Redesigning an antibody against an Eikenella HMA domain

The antibody covers a patch of an HMA domain-containing protein from Eikenella that takes in the N-terminus, several strands and one side of a helix. The binder is an Fv, the paired heavy-chain and light-chain variable domains, each numbered sequentially rather than by an antibody convention. All structures here are computed, and every verdict on binding comes from a prediction, not a measurement.

Target sequence: MPQMLIQVSGMKNKTDGDRLVLKGETVAGVRMVNANHDDGRVVITHGDGFDLEAFKAALSAEGFTVA

Starting antibody: VH: QVQLLQGGAGLLKPSETLSLTCAVYGGSVSDFFLSWIRQPPGKGLEWIGEINREGSPDYNPSLESRISISVDTSKNQVFLRVRFVTAADTAVYFCSGQRTSPENATPEYIWGQGTMVTVSS VL: DIVMTQSPLSLPVTPGEPASISCRSSQSITDENDVADLVWYLQKPGQAPHLLIYLVSNRGSGVPGRFSGSGSGTDFTLKISRVEVEDVGVYYCMQNYENVYTFGQGTKLEIK

The two are predicted to dock like this:
């Protein structure tokens, strides 16, 4: 499955990163989310049917901002 | 403490249908991407197929015409069927799953114990 | 299908020494950000495989720090900084770039 790297702000600690991961993995087409709360890097492993705008919307609902 | 426990008996004659089960304990089958993988004696690993969290399978193209993978969420199980087996299907069959831990949001890669399948003439 | 080629296929090592295993794909499995769904497994004798490394370089839970992964494009490497006796087994790389999983042929690590 392909990967996408995005930059995200709003993660202050590991708990925020965990919340981002668990929310992101509810999005259709997402297989796995890997988040680094120290530098804001988020790696999305995804398949067919993945929609980046839907993913951004899910993160925004949790208070995160995608660059 | 999520576990994958495999079921099914592994002695078959040529042309029969192989049927195996993979039961999820300590978690939901719907949280997993679940693969079937086989290993002929003394040889490497071969991917058979995978079922996603929505219950849709993808198959190894070389085996696609003979295999089906399905899920029964009420039993918390995934099934493998391989039709028209030959001696070339003799292998240890594994189910293998990937999910994200709800406790610490890290990827978990979990394997069943394996089921030896022998196809004898 | 993407063919994964491991080298060496047999790796005798003295305990305490480093080891390095190469995995090469028949085509690039990374995007422009050098990220790939590339996994390393160890299969100890008589056991099912277990995870060592996911996404090229991330250690699985409980995996000792002496294991590290790296690589991009077509070339990936697993390194063991100091081999221990419990590291004996067959090492496999696996990719999932086109929704068809393929494994390397395996590298048998043995104590000499």
């Amino acid at each position: 499955m392909p990967q996408m790297l995005i930059q995200v702000s709003g993660m202050k600690n590991k708990t925020d990163g965990d919340r981002l991961v668990l929310k992101g993995e509810t999005v259709a087409g997402v297989r796995m989310v890997n988040a680094n709360h120290d530098d804001g890097r988020v790696v999305i492993t995804h398949g067919d049917g993945f929609d980046l705008e839907a993913f951004k919307a899910a993160l925004s609902a949790e208070g995160f901002t995608v660059a | 403490q999520v576990q994958l426990l495999q079921g099914g008996a592994g002695l078959l004659k040529p042309s029969e249908t192989l049927s195996l089960t993979c039961a999820v304990y300590g978690g939901s089958v719907s949280d997993f991407f679940l693969s079937w993988i086989r290993q002929p004696p003394g040889k490497g690993l071969e991917w058979i197929g995978e079922i996603n969290r929505e219950g849709s399978p993808d198959y190894n193209p070389s085996l696609e015409s003979r295999i089906s993978i399905s899920v029964d969420t009420s039993k918390n199980q995934v099934f493998l069927r391989v039709r028209f087996v030959t001696a070339a299907d003799t292998a240890v069959y594994f189910c293998s799953g990937q999910r994200t831990s709800p406790e610490n949001a890290t990827p978990e890669y979990i394997w069943g114990q394996g089921t030896m399948v022998t196809v004898s003439s | 299908d993407i063919v994964m080629t491991q080298s060496p296929l047999s790796l005798p090592v003295t305990p305490g020494e480093p080891a390095s295993i190469s995995c090469r794909s028949s085509q690039s499995i990374t995007d422009e950000n050098d990220v790939a769904d590339l996994v390393w497994y160890l299969q100890k004798p008589g056991q099912a495989p277990h995870l060592l490394i996911y996404l090229v370089s991330n250690r699985g839970s409980g995996v000792p720090g002496r294991f590290s992964g790296s690589g991009s494009g077509t070339d990936f490497t697993l390194k063991i900084s100091r081999v221990e006796v419990e590291d004996v087994g067959v090492y496999y790389c696996m990719q999932n770039y086109e929704n068809v999983y393929t494994f390397g042929q395996g590298t048998k690590l043995e104590i000499k």

At the start, target R31 forms a salt bridge with heavy-chain E50 and hydrogen bonds with heavy-chain Q98 and light-chain Y101. The third heavy-chain binding loop, CDR-H3, lies along the target helix from K14 to E25. The first light-chain loop, CDR-L1, covers target strand residues Q3, L5 and V43, while CDR-L3 meets the backbone of target M1. Each variant is built on the current lead, initially this antibody, and compared with it.

The first variant changes light-chain N to A at position 33 and V to F at position 35. Predicted affinity decreases sharply. In the lead, N33 rests on target L5 and V35 on target Q3 and V43. Alanine offers less surface and phenylalanine needs more room, but the variant has no reliable docked structure in which to check either explanation.

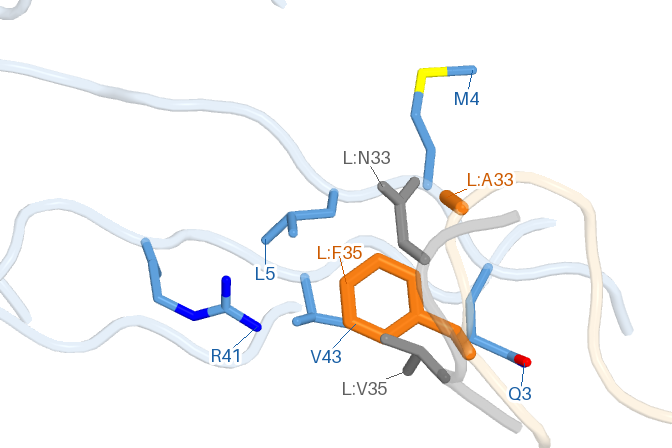
Light-chain N33A and V35F overlaid on the lead's pose near target Q3, L5 and V43, with old side chains gray, new ones orange and target residues blue. Here and below, any dashes link polar atoms that lie close in one sampled model; the description keeps to bonds found in a majority of the models.

Changing light-chain L to P at position 55 and N to Y at position 99 is predicted to be very damaging. L55, in CDR-L2, lies against target M32 and N34, whereas proline only grazes M32. The tyrosine gains ground, packing against target M1 and P2 and hydrogen bonding to D48, but heavy-chain N104 loses its backbone bond to target K14. New contacts at one edge evidently need not make up for losses elsewhere.

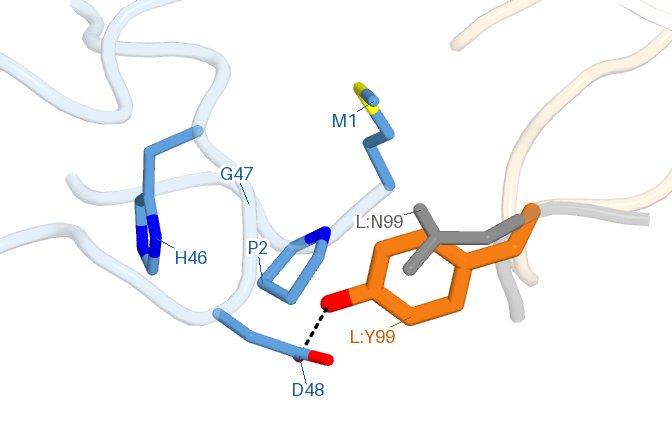
Light-chain N99Y beside target M1, P2 and D48.

Next come heavy-chain R to K at position 53 and light-chain D to E at position 37. The predicted effect is strongly negative. R53, in CDR-H2, hydrogen bonds to the target backbone at E25, V30 and R31, while lysine merely brushes E25. Light-chain position 37 loses its backbone bond to target Q3, and the antibody shifts. Both edits preserve charge, which suggests that geometry matters: lysine cannot copy arginine's broad array of hydrogen bond donors.

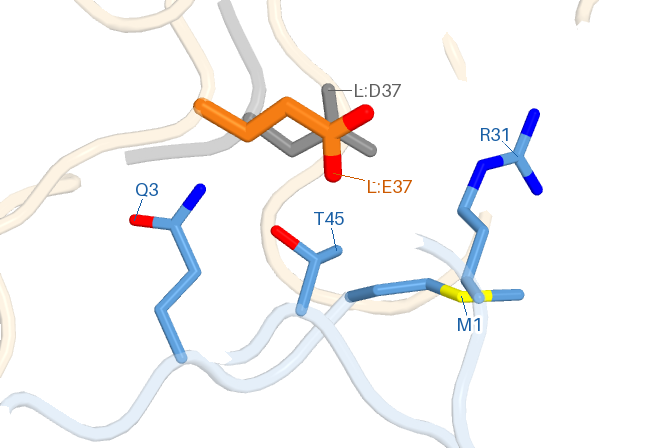
Light-chain D37E with target M1, Q3, R31 and T45.

In CDR-H3, heavy-chain Q to E at position 98 and T to D at position 100 are predicted to destabilize the complex severely. Q98 hydrogen bonds to target R31, and T100 both bonds to and rests against target E25. No dependable binding mode emerges for the variant. A glutamate near R31 looks attractive, but an aspartate beside E25 would replace a hydrogen bond donor with a repelling charge.

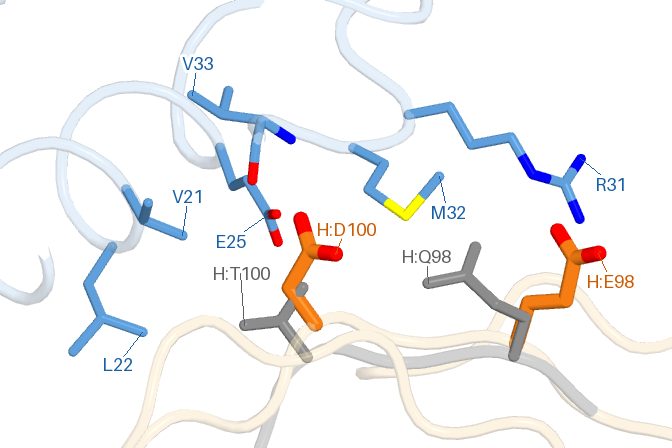
Heavy-chain Q98E and T100D overlaid on the lead's pose near target E25 and R31.

With light-chain I to E at position 29 and D to T at position 31, predicted affinity decreases. Both original residues only skim target Q3; the glutamate skims M1 and P2 instead, and the threonine makes no lasting contact. Light-chain N96 gains packing on target M1, but light-chain N33 and V35 lose L5 and V43, and heavy-chain R53 loses its bond to R31. These peripheral positions may help shape the loop for their neighbors.

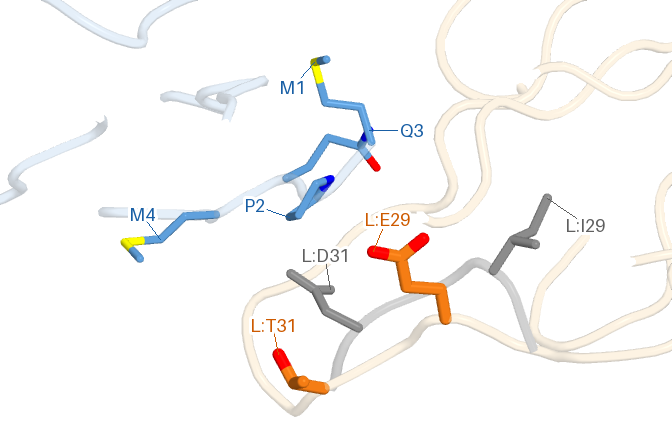
Light-chain I29E and D31T beside target M1, P2, Q3 and M4.

Heavy-chain A to G at position 105, paired with light-chain L to V at position 55, has a large negative predicted effect. A105 sits against target helix residues D18, V21 and L22, and L55 against M32 and N34. Both edits trim nonpolar surface, and the model cannot place the variant with confidence. This pair alone cannot tell us which trim matters.

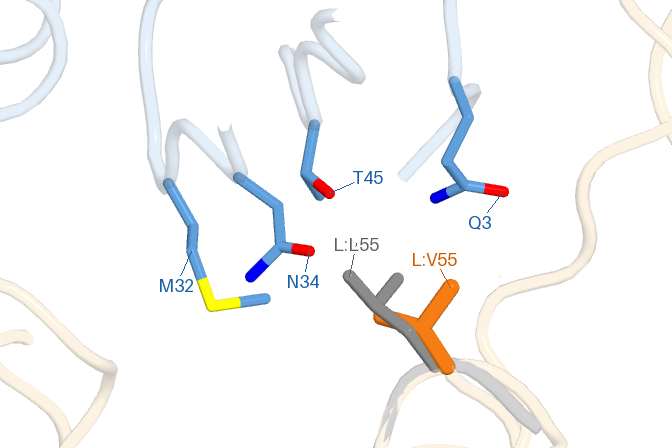
Light-chain L55V overlaid on the lead's pose near target M32 and N34.

Heavy-chain Y to N at position 109 and light-chain N to Y at position 33 are predicted to be damaging. The faint contact of Y109 with target M32 disappears, while the new tyrosine lies on target L5 as asparagine does. Light-chain L55 and N96 gain packing, but hydrogen bonds are lost from heavy-chain Q98 to target R31 and from light-chain Y97 to target M1. Those polar losses may outweigh the gains.

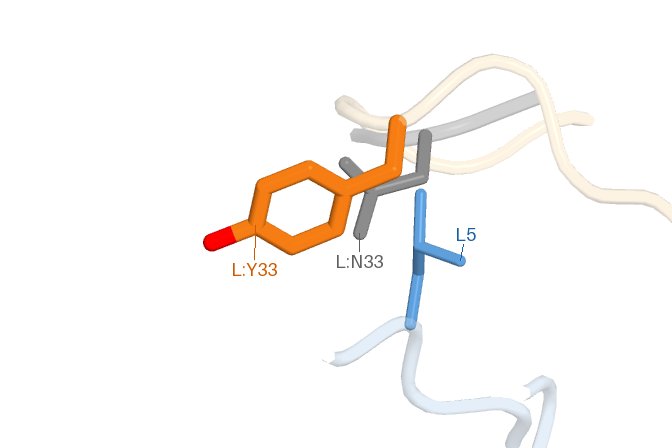
Light-chain N33Y against target L5.

The next variant carries heavy-chain F to Y at position 33 and light-chain V to L at position 35. Predicted affinity increases. The tyrosine, in CDR-H1, keeps the ring against target R31 and also reaches M1. Leucine retains target Q3 and V43, although light-chain L55 loses its packing on N34. Each edit may fill its space a little better, but their contributions cannot be separated. Both carry forward in the current lead.

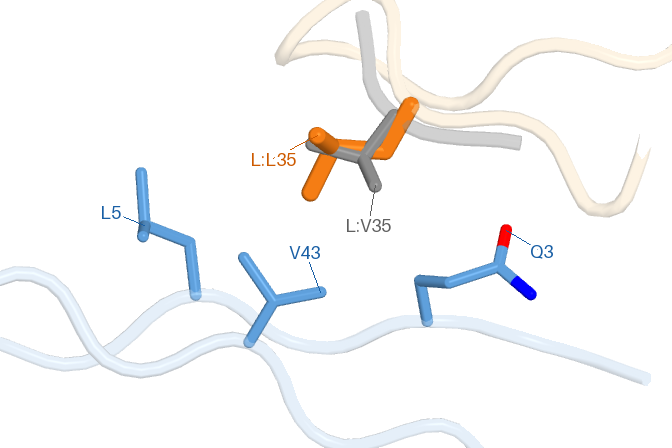
Light-chain V35L with target Q3, L5 and V43.

For heavy-chain T to I at position 100 with light-chain D to E at position 31, the predicted effect is strongly negative. D31 has only a glancing contact with target Q3, but T100 hydrogen bonds to target E25. The variant yields no trustworthy pose. Isoleucine, like the earlier aspartate, lacks threonine's hydroxyl, so losing that donor could explain both results, though neither edit is tested alone.

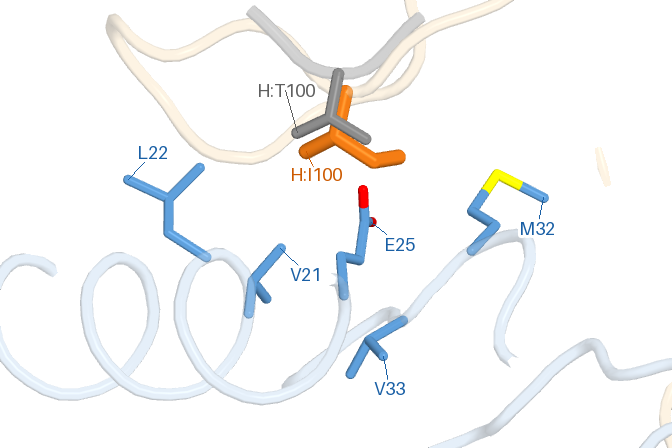
Heavy-chain T100I overlaid on the lead's pose near target V21, L22 and E25.

Heavy-chain R to W at position 53 and light-chain Y to L at position 54 are predicted to destabilize the complex greatly. Y54 is a framework residue just within reach of target N34, while R53 holds three target backbone positions. The variant's placement is uncertain. Tryptophan, like lysine, is probably unable to rebuild arginine's network.

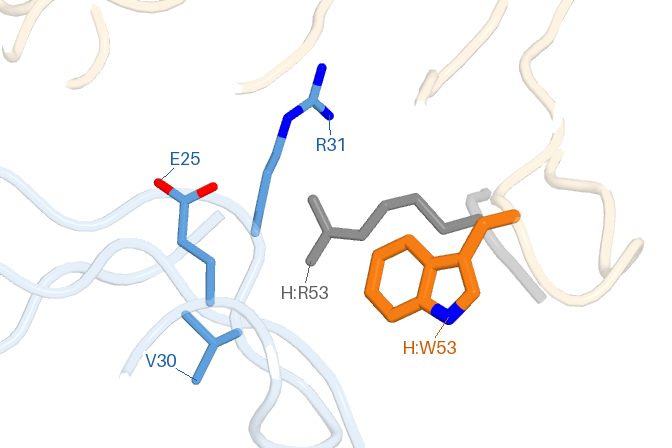
Heavy-chain R53W overlaid on the lead's pose near target E25, V30 and R31.

Predicted affinity decreases steeply with light-chain L to S at position 35 and D to H at position 37. In this lead, L35 covers target Q3 and V43, and D37 lies lightly against M1, Q3 and T45. No convincing complex is modelled. Serine would plausibly leave V43 without a nonpolar partner, while histidine brings a ring into the space of a short acid.

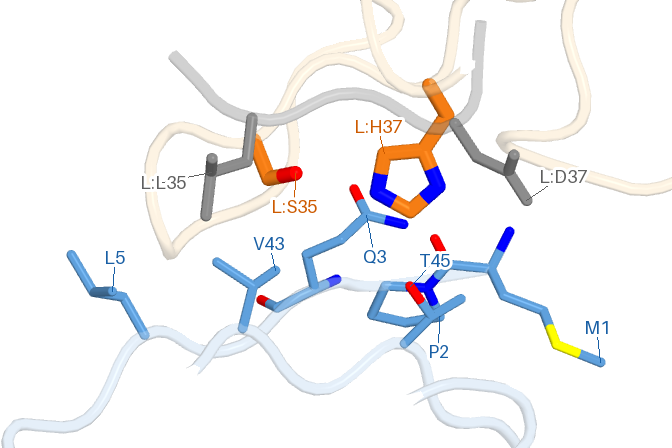
Light-chain L35S and D37H overlaid on the lead's pose near target Q3, V43 and T45.

Heavy-chain A to G at position 105 returns, now with light-chain D to N at position 31, and the pair is predicted to be advantageous. Glycine gives up alanine's packing and only brushes target D18 and V21. Asparagine turns a faint contact into a hydrogen bond to the target Q3 backbone; its amide can donate where a carboxylate cannot. That bond is a plausible source of the gain, though glycine's flexibility may contribute. The result also casts suspicion on light-chain L55V in the earlier pairing, albeit in a different lead. Both edits join the current lead.

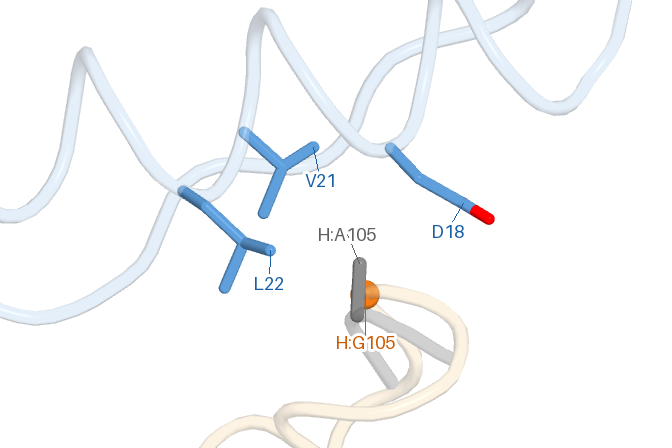
Heavy-chain A105G facing target D18, V21 and L22.

Light-chain N to D at position 33 and L to F at position 35 are predicted to be highly damaging. The contacts do not explain this. Aspartate keeps the packing on target L5 and adds a bond to its backbone, and phenylalanine reaches L5 as well as Q3 and V43. Crowding or a partly buried charge could be responsible, and both variants with phenylalanine here fare badly.

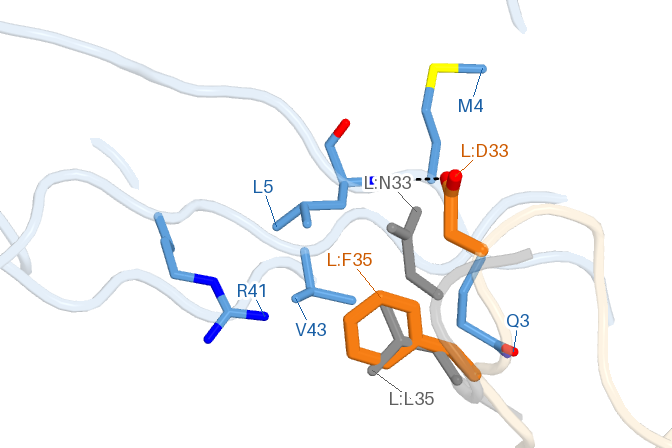
Light-chain N33D and L35F with target Q3, L5 and V43.

Another variant combines heavy-chain Y to I at position 33 with light-chain Y to L at position 97. The predicted effect is large and negative. The antibody docks differently, with isoleucine against target M1 and M32 instead of R31, and light-chain position 97 loses its slight contact with M1. A flat ring beside R31 may help set the orientation, a role a branched side chain would fill poorly.

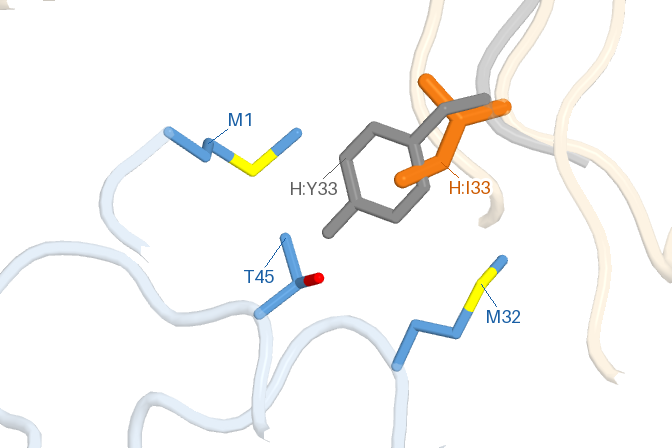
Heavy-chain Y33I near target M1, M32 and T45, with the earlier binder overlaid on the new pose.

After heavy-chain P to R at position 102 and light-chain Y to D at position 54, predicted affinity decreases markedly. Proline's light touch on target L22 is lost, and aspartate grazes only M32 where tyrosine also reaches N34. Light-chain L35 even gains packing on target L5. Such small contact changes do not account for the drop; proline and tyrosine may be supporting nearby loops.

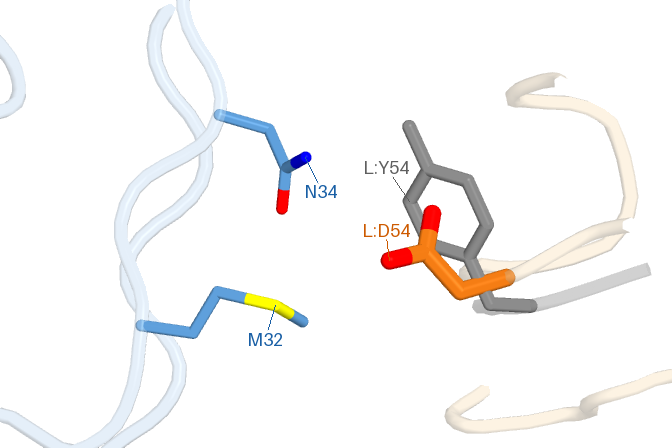
Light-chain Y54D beside target M32 and N34.

Heavy-chain G to M at position 105 with light-chain N to P at position 33 is predicted to be tolerated, leaving things about level. Methionine restores packing on target D18, V21 and L22, while proline loses L5. Light-chain N31 gains packing on target P2, and light-chain E32 rests on M4 and bonds to the L5 backbone. Gains and losses may cancel, and the current lead stays.

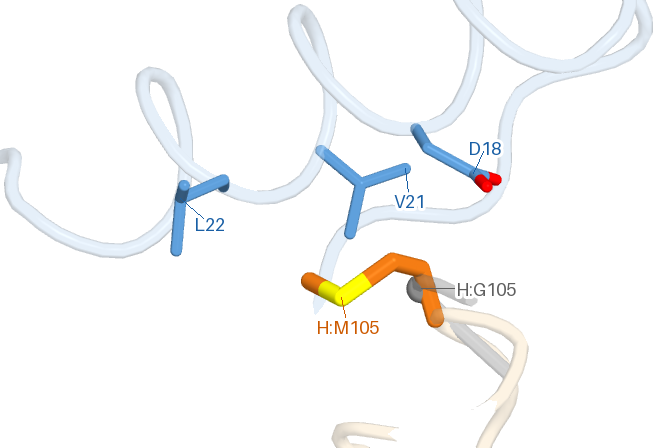
Heavy-chain G105M against target D18, V21 and L22.

The best design overall carries heavy-chain F33Y and A105G with light-chain V35L and D31N. Its interface is confidently modelled, and its predicted affinity exceeds that of the starting antibody.

Final antibody: VH: QVQLLQGGAGLLKPSETLSLTCAVYGGSVSDFYLSWIRQPPGKGLEWIGEINREGSPDYNPSLESRISISVDTSKNQVFLRVRFVTAADTAVYFCSGQRTSPENGTPEYIWGQGTMVTVSS VL: DIVMTQSPLSLPVTPGEPASISCRSSQSITNENDLADLVWYLQKPGQAPHLLIYLVSNRGSGVPGRFSGSGSGTDFTLKISRVEVEDVGVYYCMQNYENVYTFGQGTKLEIK

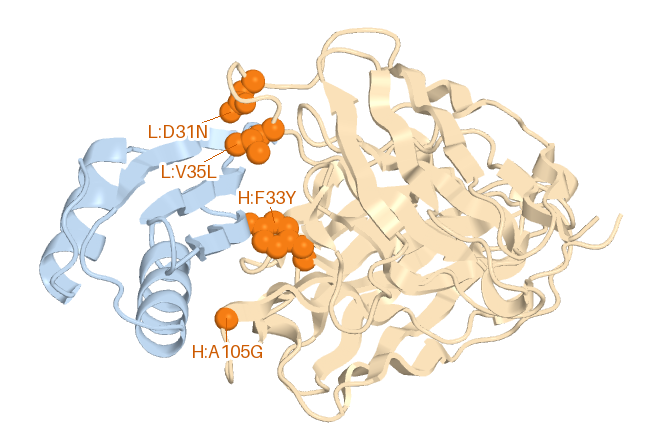
The final complex, with the target pale blue, the antibody pale orange and the changed side chains as orange spheres.

For this target, the predictions favor keeping R31 surrounded by an acid at heavy-chain 50, hydrogen bonding partners at heavy-chain 98 and light-chain 101, and an aromatic ring at heavy-chain 33. They favor arginine at heavy-chain 53 for the neighboring target backbone and threonine's hydroxyl at heavy-chain 100 for target E25. On the strands, they favor leucine at light-chain 35 for target Q3 and V43, leucine at light-chain 55 for M32 and N34, and an amide at light-chain 31 for the Q3 backbone. Heavy-chain 105, facing the helix, appears permissive about size.

The predictions argue against an acid beside target E25, phenylalanine or serine at light-chain 35, smaller residues at light-chain 54 and 55, and replacing light-chain D37. Because all edits come in pairs, these preferences are inferences. Overall, the modelled interface favors modest changes that preserve its polar network, and extra contacts alone do not ensure higher predicted affinity.